Researcher: What surface does this minibinder cover on its target, a DUF416 family protein?

Target sequence: MDSIDDPLAPWRELEAQREALPLEDQAVFILICVESILSMHPARDAAGQEFLHAIWDAIGADRSELSTIAEALAQRPDIDDHDELAALLHAVEALRGSHVAATWGARRLSDDAYERIPRDGSDPFFPPLADDTTHEVVQDELRWQRSVLASLSVGDRAARIADLRAQAQARGAASHQGDPQ

Starting binder sequence: SREEIDRELEAVLERNDEVLERAEGKLSAKRIRKHARWFMFEFFISRTNRDEAEARRSLAVAEAHVREFEAAVG

A model of the two together, with the target as the first chain:
Amino acid sequence: MDSIDDPLAPWRELEAQREALPLEDQAVFILICVESILSMHPARDAAGQEFLHAIWDAIGADRSELSTIAEALAQRPDIDDHDELAALLHAVEALRGSHVAATWGARRLSDDAYERIPRDGSDPFFPPLADDTTHEVVQDELRWQRSVLASLSVGDRAARIADLRAQAQARGAASHQGDPQ
Amino acid sequence: SREEIDRELEAVLERNDEVLERAEGKLSAKRIRKHARWFMFEFFISRTNRDEAEARRSLAVAEAHVREFEAAVG
Repeated sequence: MDSIDDPLAPWRELEAQREALPLEDQAVFILICVESILSMHPARDAAGQEFLHAIWDAIGADRSELSTIAEALAQRPDIDDHDELAALLHAVEALRGSHVAATWGARRLSDDAYERIPRDGSDPFFPPLADDTTHEVVQDELRWQRSVLASLSVGDRAARIADLRAQAQARGAASHQGDPQ
Repeated sequence: SREEIDRELEAVLERNDEVLERAEGKLSAKRIRKHARWFMFEFFISRTNRDEAEARRSLAVAEAHVREFEAAVG
């Protein structure tokens, strides 16, 4: 539950939980969350699915491809306009050893959730905090991320990742039945 | 000291308020919301953390956010 004194405390709690994982699992967390975003919002840039697929393939077979993928993502002039693509670049940099990239990538997942809140075209939120964090879109992402982090902490890693990917895809199937754009 | 950190926090919050006021119409709403979110994230860590070294690290990050945003606004 949110602290009255700090409406961003739930994200701080998640950040601490993620940081306790091995760096590779922090990157996997980002990838699973991007997979969920792309599944729930299939109208996003098709490049996201292509990059996500390439990253999963590289992890499973040929990690030397990660640098090529990072380079391709980094060269996109529109990378910063797409939270999911930026998160993918950061996940690859985390797989390549960057702890700070794991933080930046995870924060892009939060940015995506907040940017999906329906808005009437009003000016910037300042401070955006308590009302936005209580919004169902943000709370749904918080619950999802908590569940992903809990699953990554135990058991047979390969089986957990496959199961989490299936769960991410299932969020998309459920979302499409009633999903606003 | 905690009192010293709190004075610096008050100062950076005032700078943040001033630059946010100037940013309207100059940067996208998405860019402004992103700045406000991650500035407040670090501001609350600094304000509430009893470990002064950690509070000072977050204060420095919040100050860096404001400097970066000021440069973007012009």

Modeller: It covers several charged helices and neighbouring loops, mainly with its second helix. The target offers acidic Asp111 and Glu115, basic Arg12 and Arg107, and nonpolar Leu8 and Phe126. All structures here are computed, and every binding effect is a prediction, not a measurement.

Researcher: Would E24K be worth keeping for binding?

Modeller: Yes, predicted binding improves greatly. In a binder loop, Glu24 has no lasting target contact, whereas Lys24 rests against target Phe126. Binder Ile32, Lys34 and Arg37 also gain packing. Removing a negative charge near an acidic surface may be what helps. This variant becomes the incumbent.

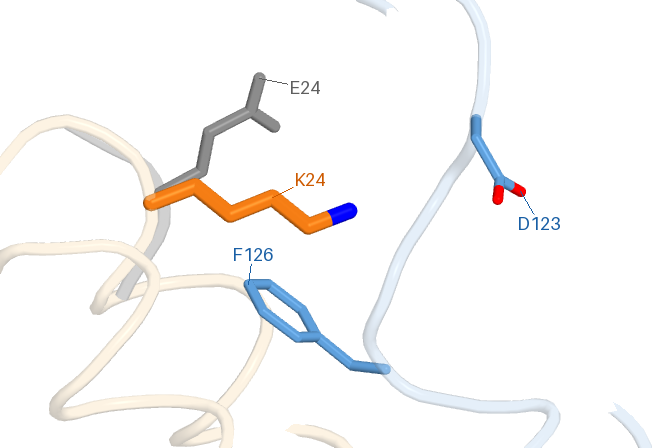
E24K beside target Asp123 and Phe126, with the old side chain gray, the new one orange and target residues blue. Throughout, dashed lines are the polar contacts of just the one model drawn; a bond that most other predictions lack is treated as absent in the text.

Researcher: Is the effect of R33D, R37V and F41S on affinity positive, negative or null?

Modeller: Strongly negative, as modelled. In the incumbent's second helix, Arg33 pairs with target Glu115, Arg37 with target Asp111 and Glu115, and Phe41 lies against target Leu8, Trp11 and Arg107. The variant cannot be placed reliably. Losing salt bridges and an aromatic ring together is a plausible cause.

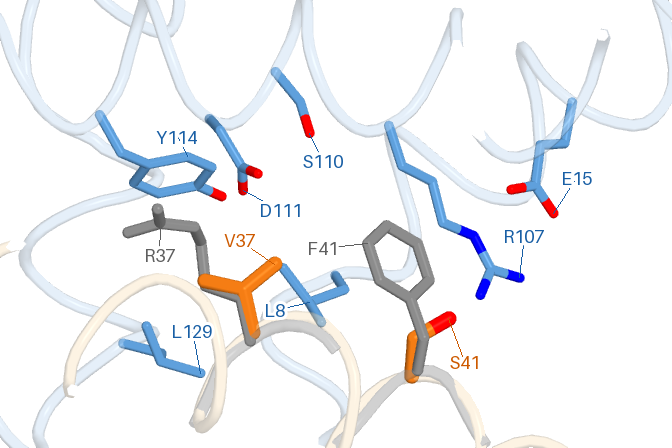
R37V and F41S laid onto the earlier pose, near target Leu8, Arg107, Asp111 and Tyr114.

Researcher: Is the K30R, R33D, R37I variant worse at binding than the incumbent?

Modeller: Yes, it is predicted to be far worse. Binder Lys30 normally hydrogen-bonds to the backbone of target Asp81, and arginine preserves its charge. The other mutations remove two positive charges and add an acid near target Glu115. Repulsion seems likely, but there is no dependable pose to confirm it.

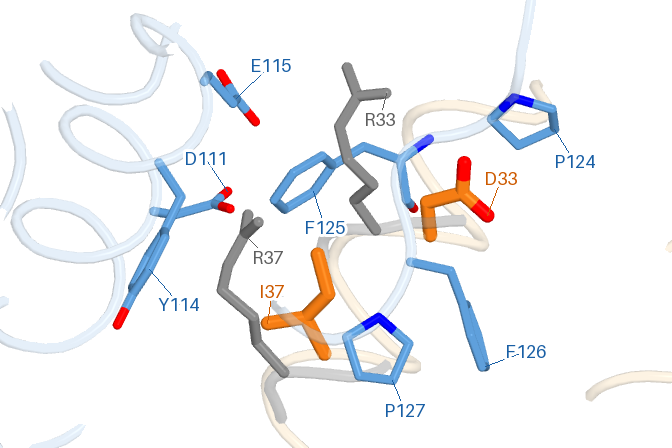
R37I and R33D near target Asp111, Tyr114, Glu115 and Phe126.

Researcher: If W38N were adopted, would it be worth keeping?

Modeller: No, predicted binding declines sharply. Binder Trp38, midway along the second helix, lies against target Trp104, Arg107 and Arg108 and hydrogen-bonds to target Asp111. Asparagine holds none of these contacts, and some packing elsewhere goes too. It is probably too small to replace a ring offering both breadth and a hydrogen-bond donor.

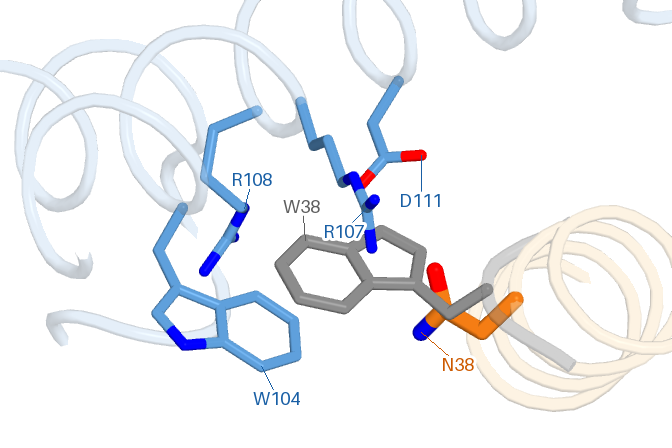
W38N among target Trp104, Arg107, Arg108 and Asp111.

Researcher: What effect do K30Y, F41Q and F44V have on affinity?

Modeller: A large negative one, by prediction. They replace the lysine that reaches target Asp81 and two binder rings, including Phe44, which covers target Ile4 through Pro7. No trustworthy arrangement emerges, so the blame cannot be divided.

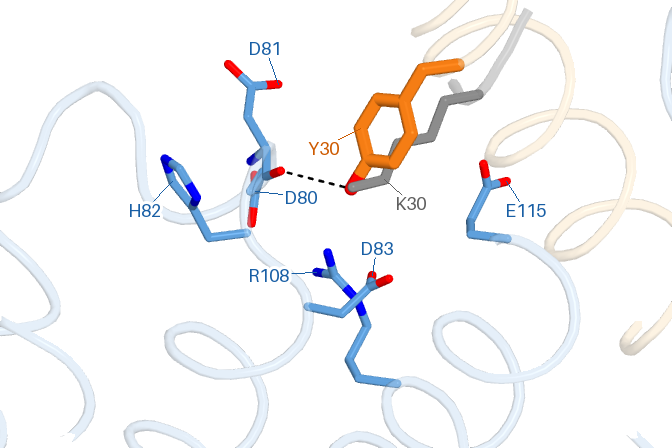
K30Y near target Asp81, Asp83 and Glu115.

Researcher: Is F41Q alone worse than the incumbent?

Modeller: Yes, its computed binding is far weaker. Binder Gln41 still touches target Leu8 and Arg107, even hydrogen-bonding to the latter, but loses target Trp11. Binder Arg33 also leaves target Arg119. Apparently a polar contact cannot repay the loss of a nonpolar ring here.

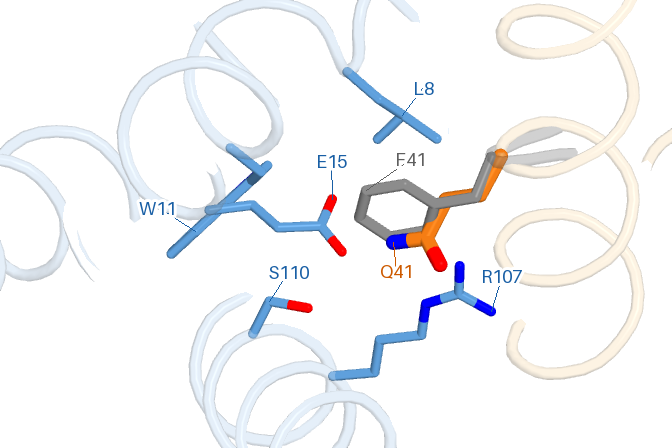
F41Q beside target Leu8, Trp11 and Arg107.

Researcher: Would A29P, K34R and I45T be worth adopting together?

Modeller: Yes, predicted binding improves. All sit in the binder's second helix. Arg34 adds a salt bridge to target Asp80 and packing against target Asp111, though it remains near the target's like-charged Arg108. Binder Thr45 hydrogen-bonds to target Arg12, where isoleucine only packed, and binder position 29 makes no steady contact either way. Binder Trp38 and Phe41 gain contacts while Arg33 and Arg37 lose some. The new polar links may explain the gain, but no mutation is isolated. All three join E24K in the incumbent.

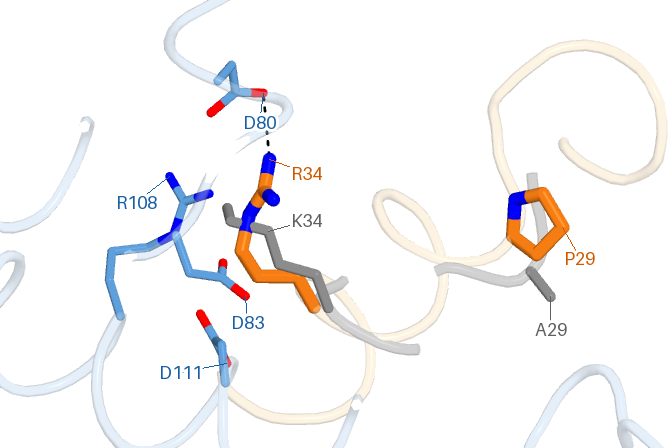
K34R and A29P with target Asp80, Asp83, Arg108 and Asp111.

Researcher: Is the effect of K30N, F41E and F44R positive, negative or null?

Modeller: Very negative for predicted affinity. Binder Asn30 has a hydrogen bond to target Asp83 in place of lysine's salt bridge. Binder Glu41 pairs with target Arg12 but gives up target Glu15 and Arg107, and binder Arg44 only grazes the surface. The binder shifts, and its new polar contacts seem not to compensate.

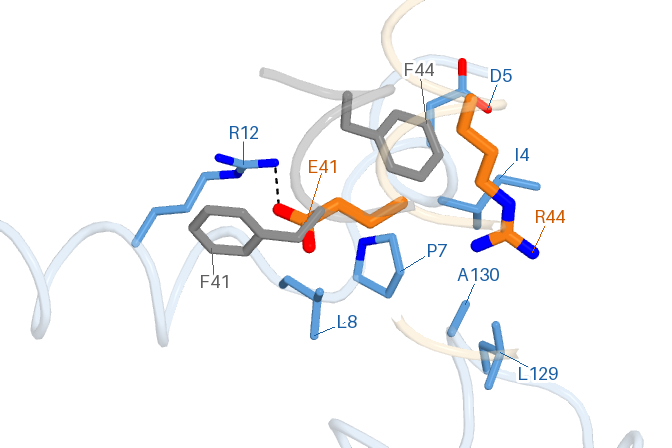
F41E and F44R near target Pro7, Leu8, Arg12 and Leu129.

Researcher: Does the W38R, F41E, T48L variant bind worse than the incumbent?

Modeller: Yes, it is predicted to be worse. Binder Arg38 and Glu41 form salt bridges with target Asp111 and Arg107 respectively, while binder residue 48 moves from target Met1 to Asp6. However, much of the rings' packing disappears, and the new arginine sits beside the target's positive Arg107. Charge pairing looks like an incomplete substitute.

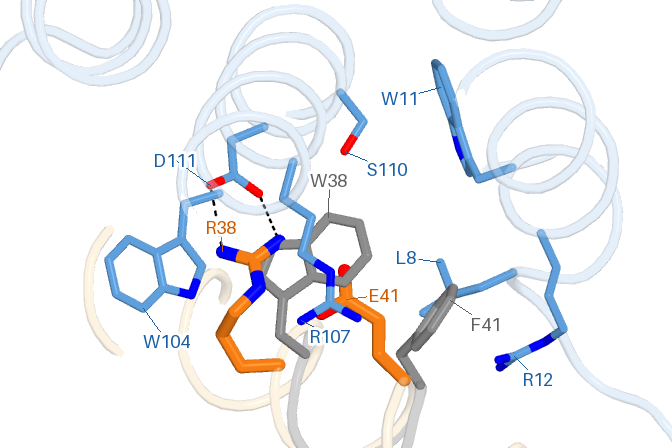
F41E and W38R among target Leu8, Arg12, Arg107 and Asp111.

Researcher: Would E8A be worth keeping?

Modeller: Not especially; predicted binding barely changes. Neither side chain at this position in the binder's first helix engages the target, and the incumbent stays.

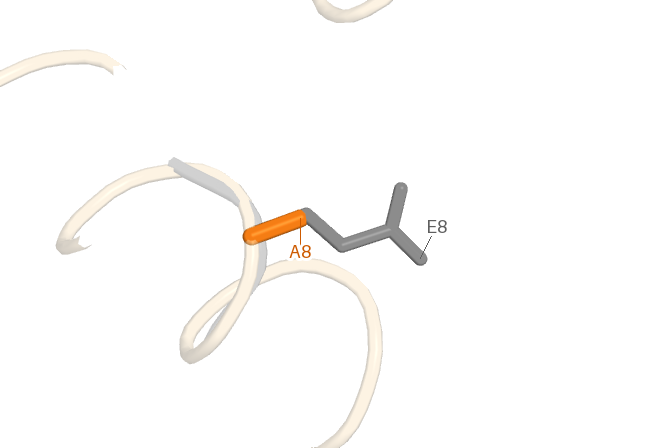
E8A, with no target residue close enough to draw.

Researcher: What does E21V do to affinity?

Modeller: Essentially nothing, as computed. Glu21, also in the binder's first helix, only brushes target Phe126, and valine makes no steady contact. The salt bridge from binder Arg33 to target Asp123 disappears without evident cost.

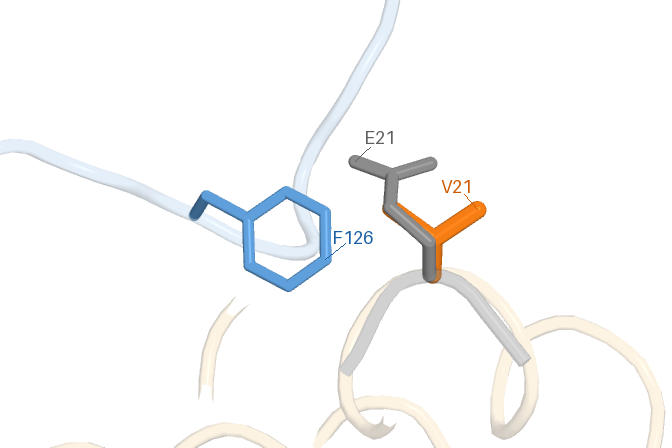
E21V beside target Phe126.

Researcher: Is the E21Q, F44L, F69L variant a worse binder than the incumbent?

Modeller: No, they are predicted to be comparable. Binder Leu44 keeps target Asp6 but loses Pro7, while binder Gln21 and third-helix Leu69 have no stable partners. A smaller nonpolar residue seems tolerable at position 44, at least in this combination. None is carried forward.

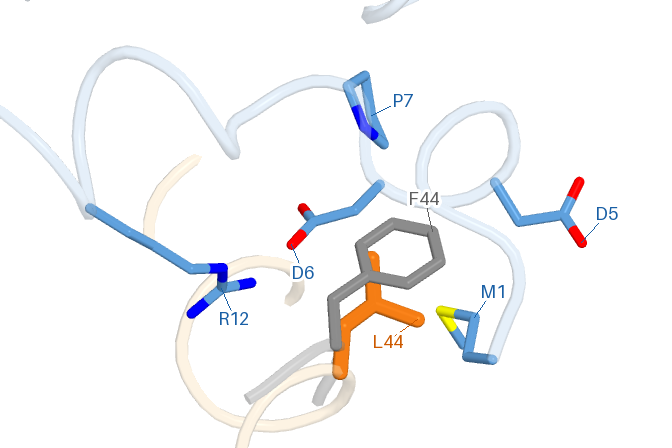
F44L near target Asp6 and Pro7.

Researcher: Would E21Q be worth adopting by itself?

Modeller: Not especially; expected binding is about the same. Binder Gln21 now settles against target Phe126, but that closer contact brings no clear benefit.

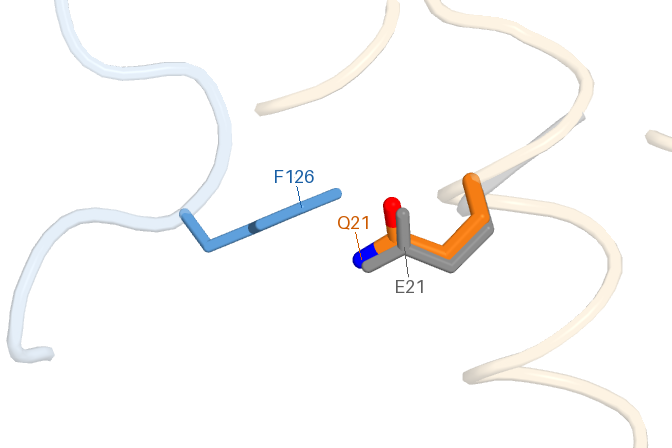
E21Q beside target Phe126.

Researcher: Is the effect of F44Y positive, negative or null?

Modeller: Null, by prediction. Binder Tyr44 covers target Asp6 and Pro7 just as phenylalanine does, and its hydroxyl finds no hydrogen-bond partner on the target. The incumbent keeps Phe44.

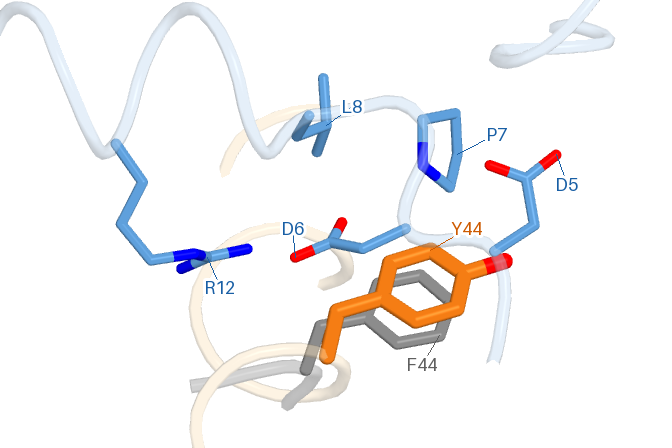
F44Y beside target Asp6, Pro7 and Leu8.

Researcher: Is the W38M, F41K, E42L variant worse than the incumbent?

Modeller: Yes, modelled binding is much poorer. Of tryptophan's target partners, binder Met38 retains only Arg107. Binder Lys41 exchanges the ring's packing for a salt bridge to target Glu15, and binder Leu42 cannot keep glutamate's bridge to target Arg107. Together they probably strip the centre of the interface.

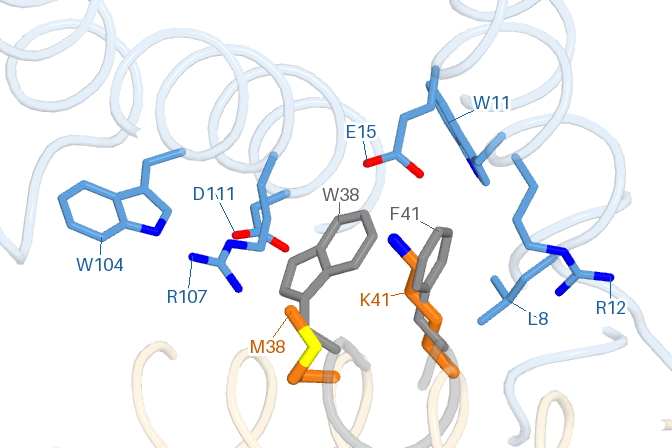
F41K and W38M among target Glu15, Trp104, Arg107 and Asp111.

Researcher: Would K24I be worth keeping?

Modeller: Not especially; predicted binding hardly moves. Binder Lys24 lies against target Phe125 and Phe126, whereas isoleucine just skims Phe125. This suggests that E24K owes more to removing glutamate than to lysine's charge or packing. Lysine stays.

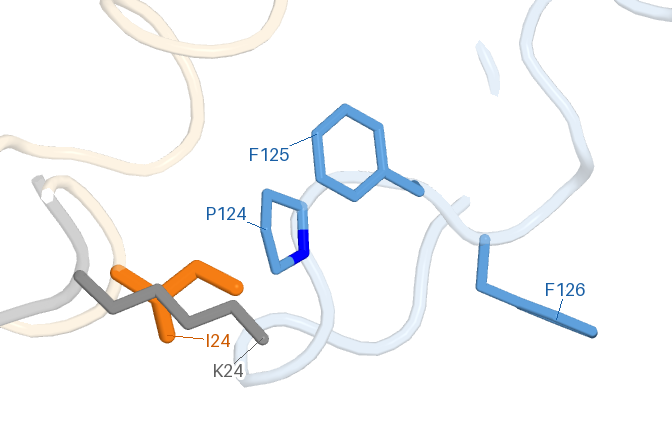
K24I near target Pro124, Phe125 and Phe126.

Researcher: How do R34K, F41Y and E42N affect affinity?

Modeller: The predicted effect is strongly negative. Binder Lys34 pairs with target Asp111 instead of Asp80, binder Asn42 loses the bridge to target Arg107, and binder Arg37 loses its bridge to target Glu115. Binder Tyr41 stays well packed and hydrogen-bonds to target Glu15. The lost charge pairs may be responsible, though a cost from the hydroxyl cannot be excluded.

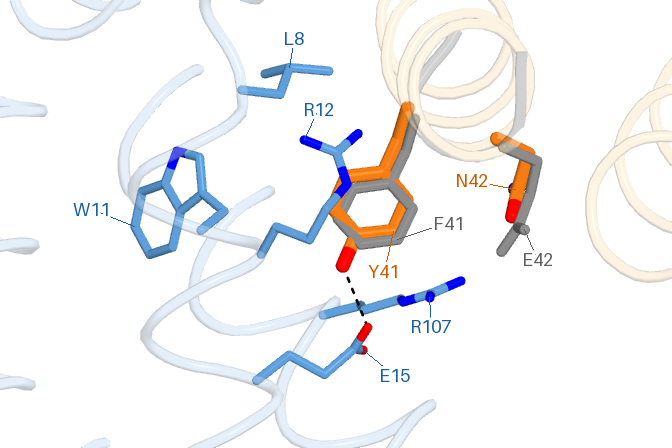
F41Y and E42N near target Arg12, Glu15 and Arg107.

Researcher: Which design is best overall?

Modeller: The one carrying E24K, A29P, K34R and I45T. It is predicted to bind far better than the start, with a confidently modelled interface.

Final sequence: SREEIDRELEAVLERNDEVLERAKGKLSPKRIRRHARWFMFEFFTSRTNRDEAEARRSLAVAEAHVREFEAAVG

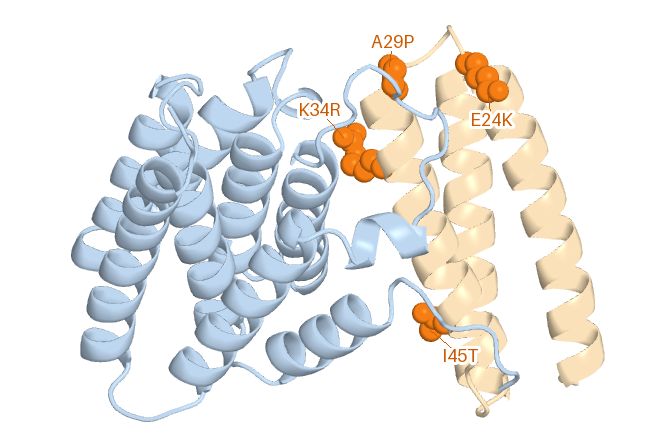
The final complex, with the target pale blue, the binder pale orange and side chains that differ from the start as orange spheres.

Researcher: What does this target want from a binder?

Modeller: The predictions favor an aromatic centre on the binder's second helix: Trp38 against target Trp104, Arg107 and Asp111, and Phe41 against target Leu8, Arg12 and Arg107. Single mutations support both.

Around it, they favor positive side chains at binder positions 30, 33, 34 and 37, facing target Asp80, Asp83, Asp111 and Glu115, with binder Glu42 meeting target Arg107 and binder Thr45 meeting target Arg12. That evidence is less certain because it comes from combined mutations. Binder position 44 accepts phenylalanine, tyrosine and apparently leucine, position 24 takes lysine or isoleucine, and the changes at 8 and 21 matter little.

For predicted binding, avoid glutamate at binder position 24, the joint loss of the arginines at 33 and 37, and trading either central ring for a small polar or charged side chain, even one that gains a hydrogen bond or salt bridge.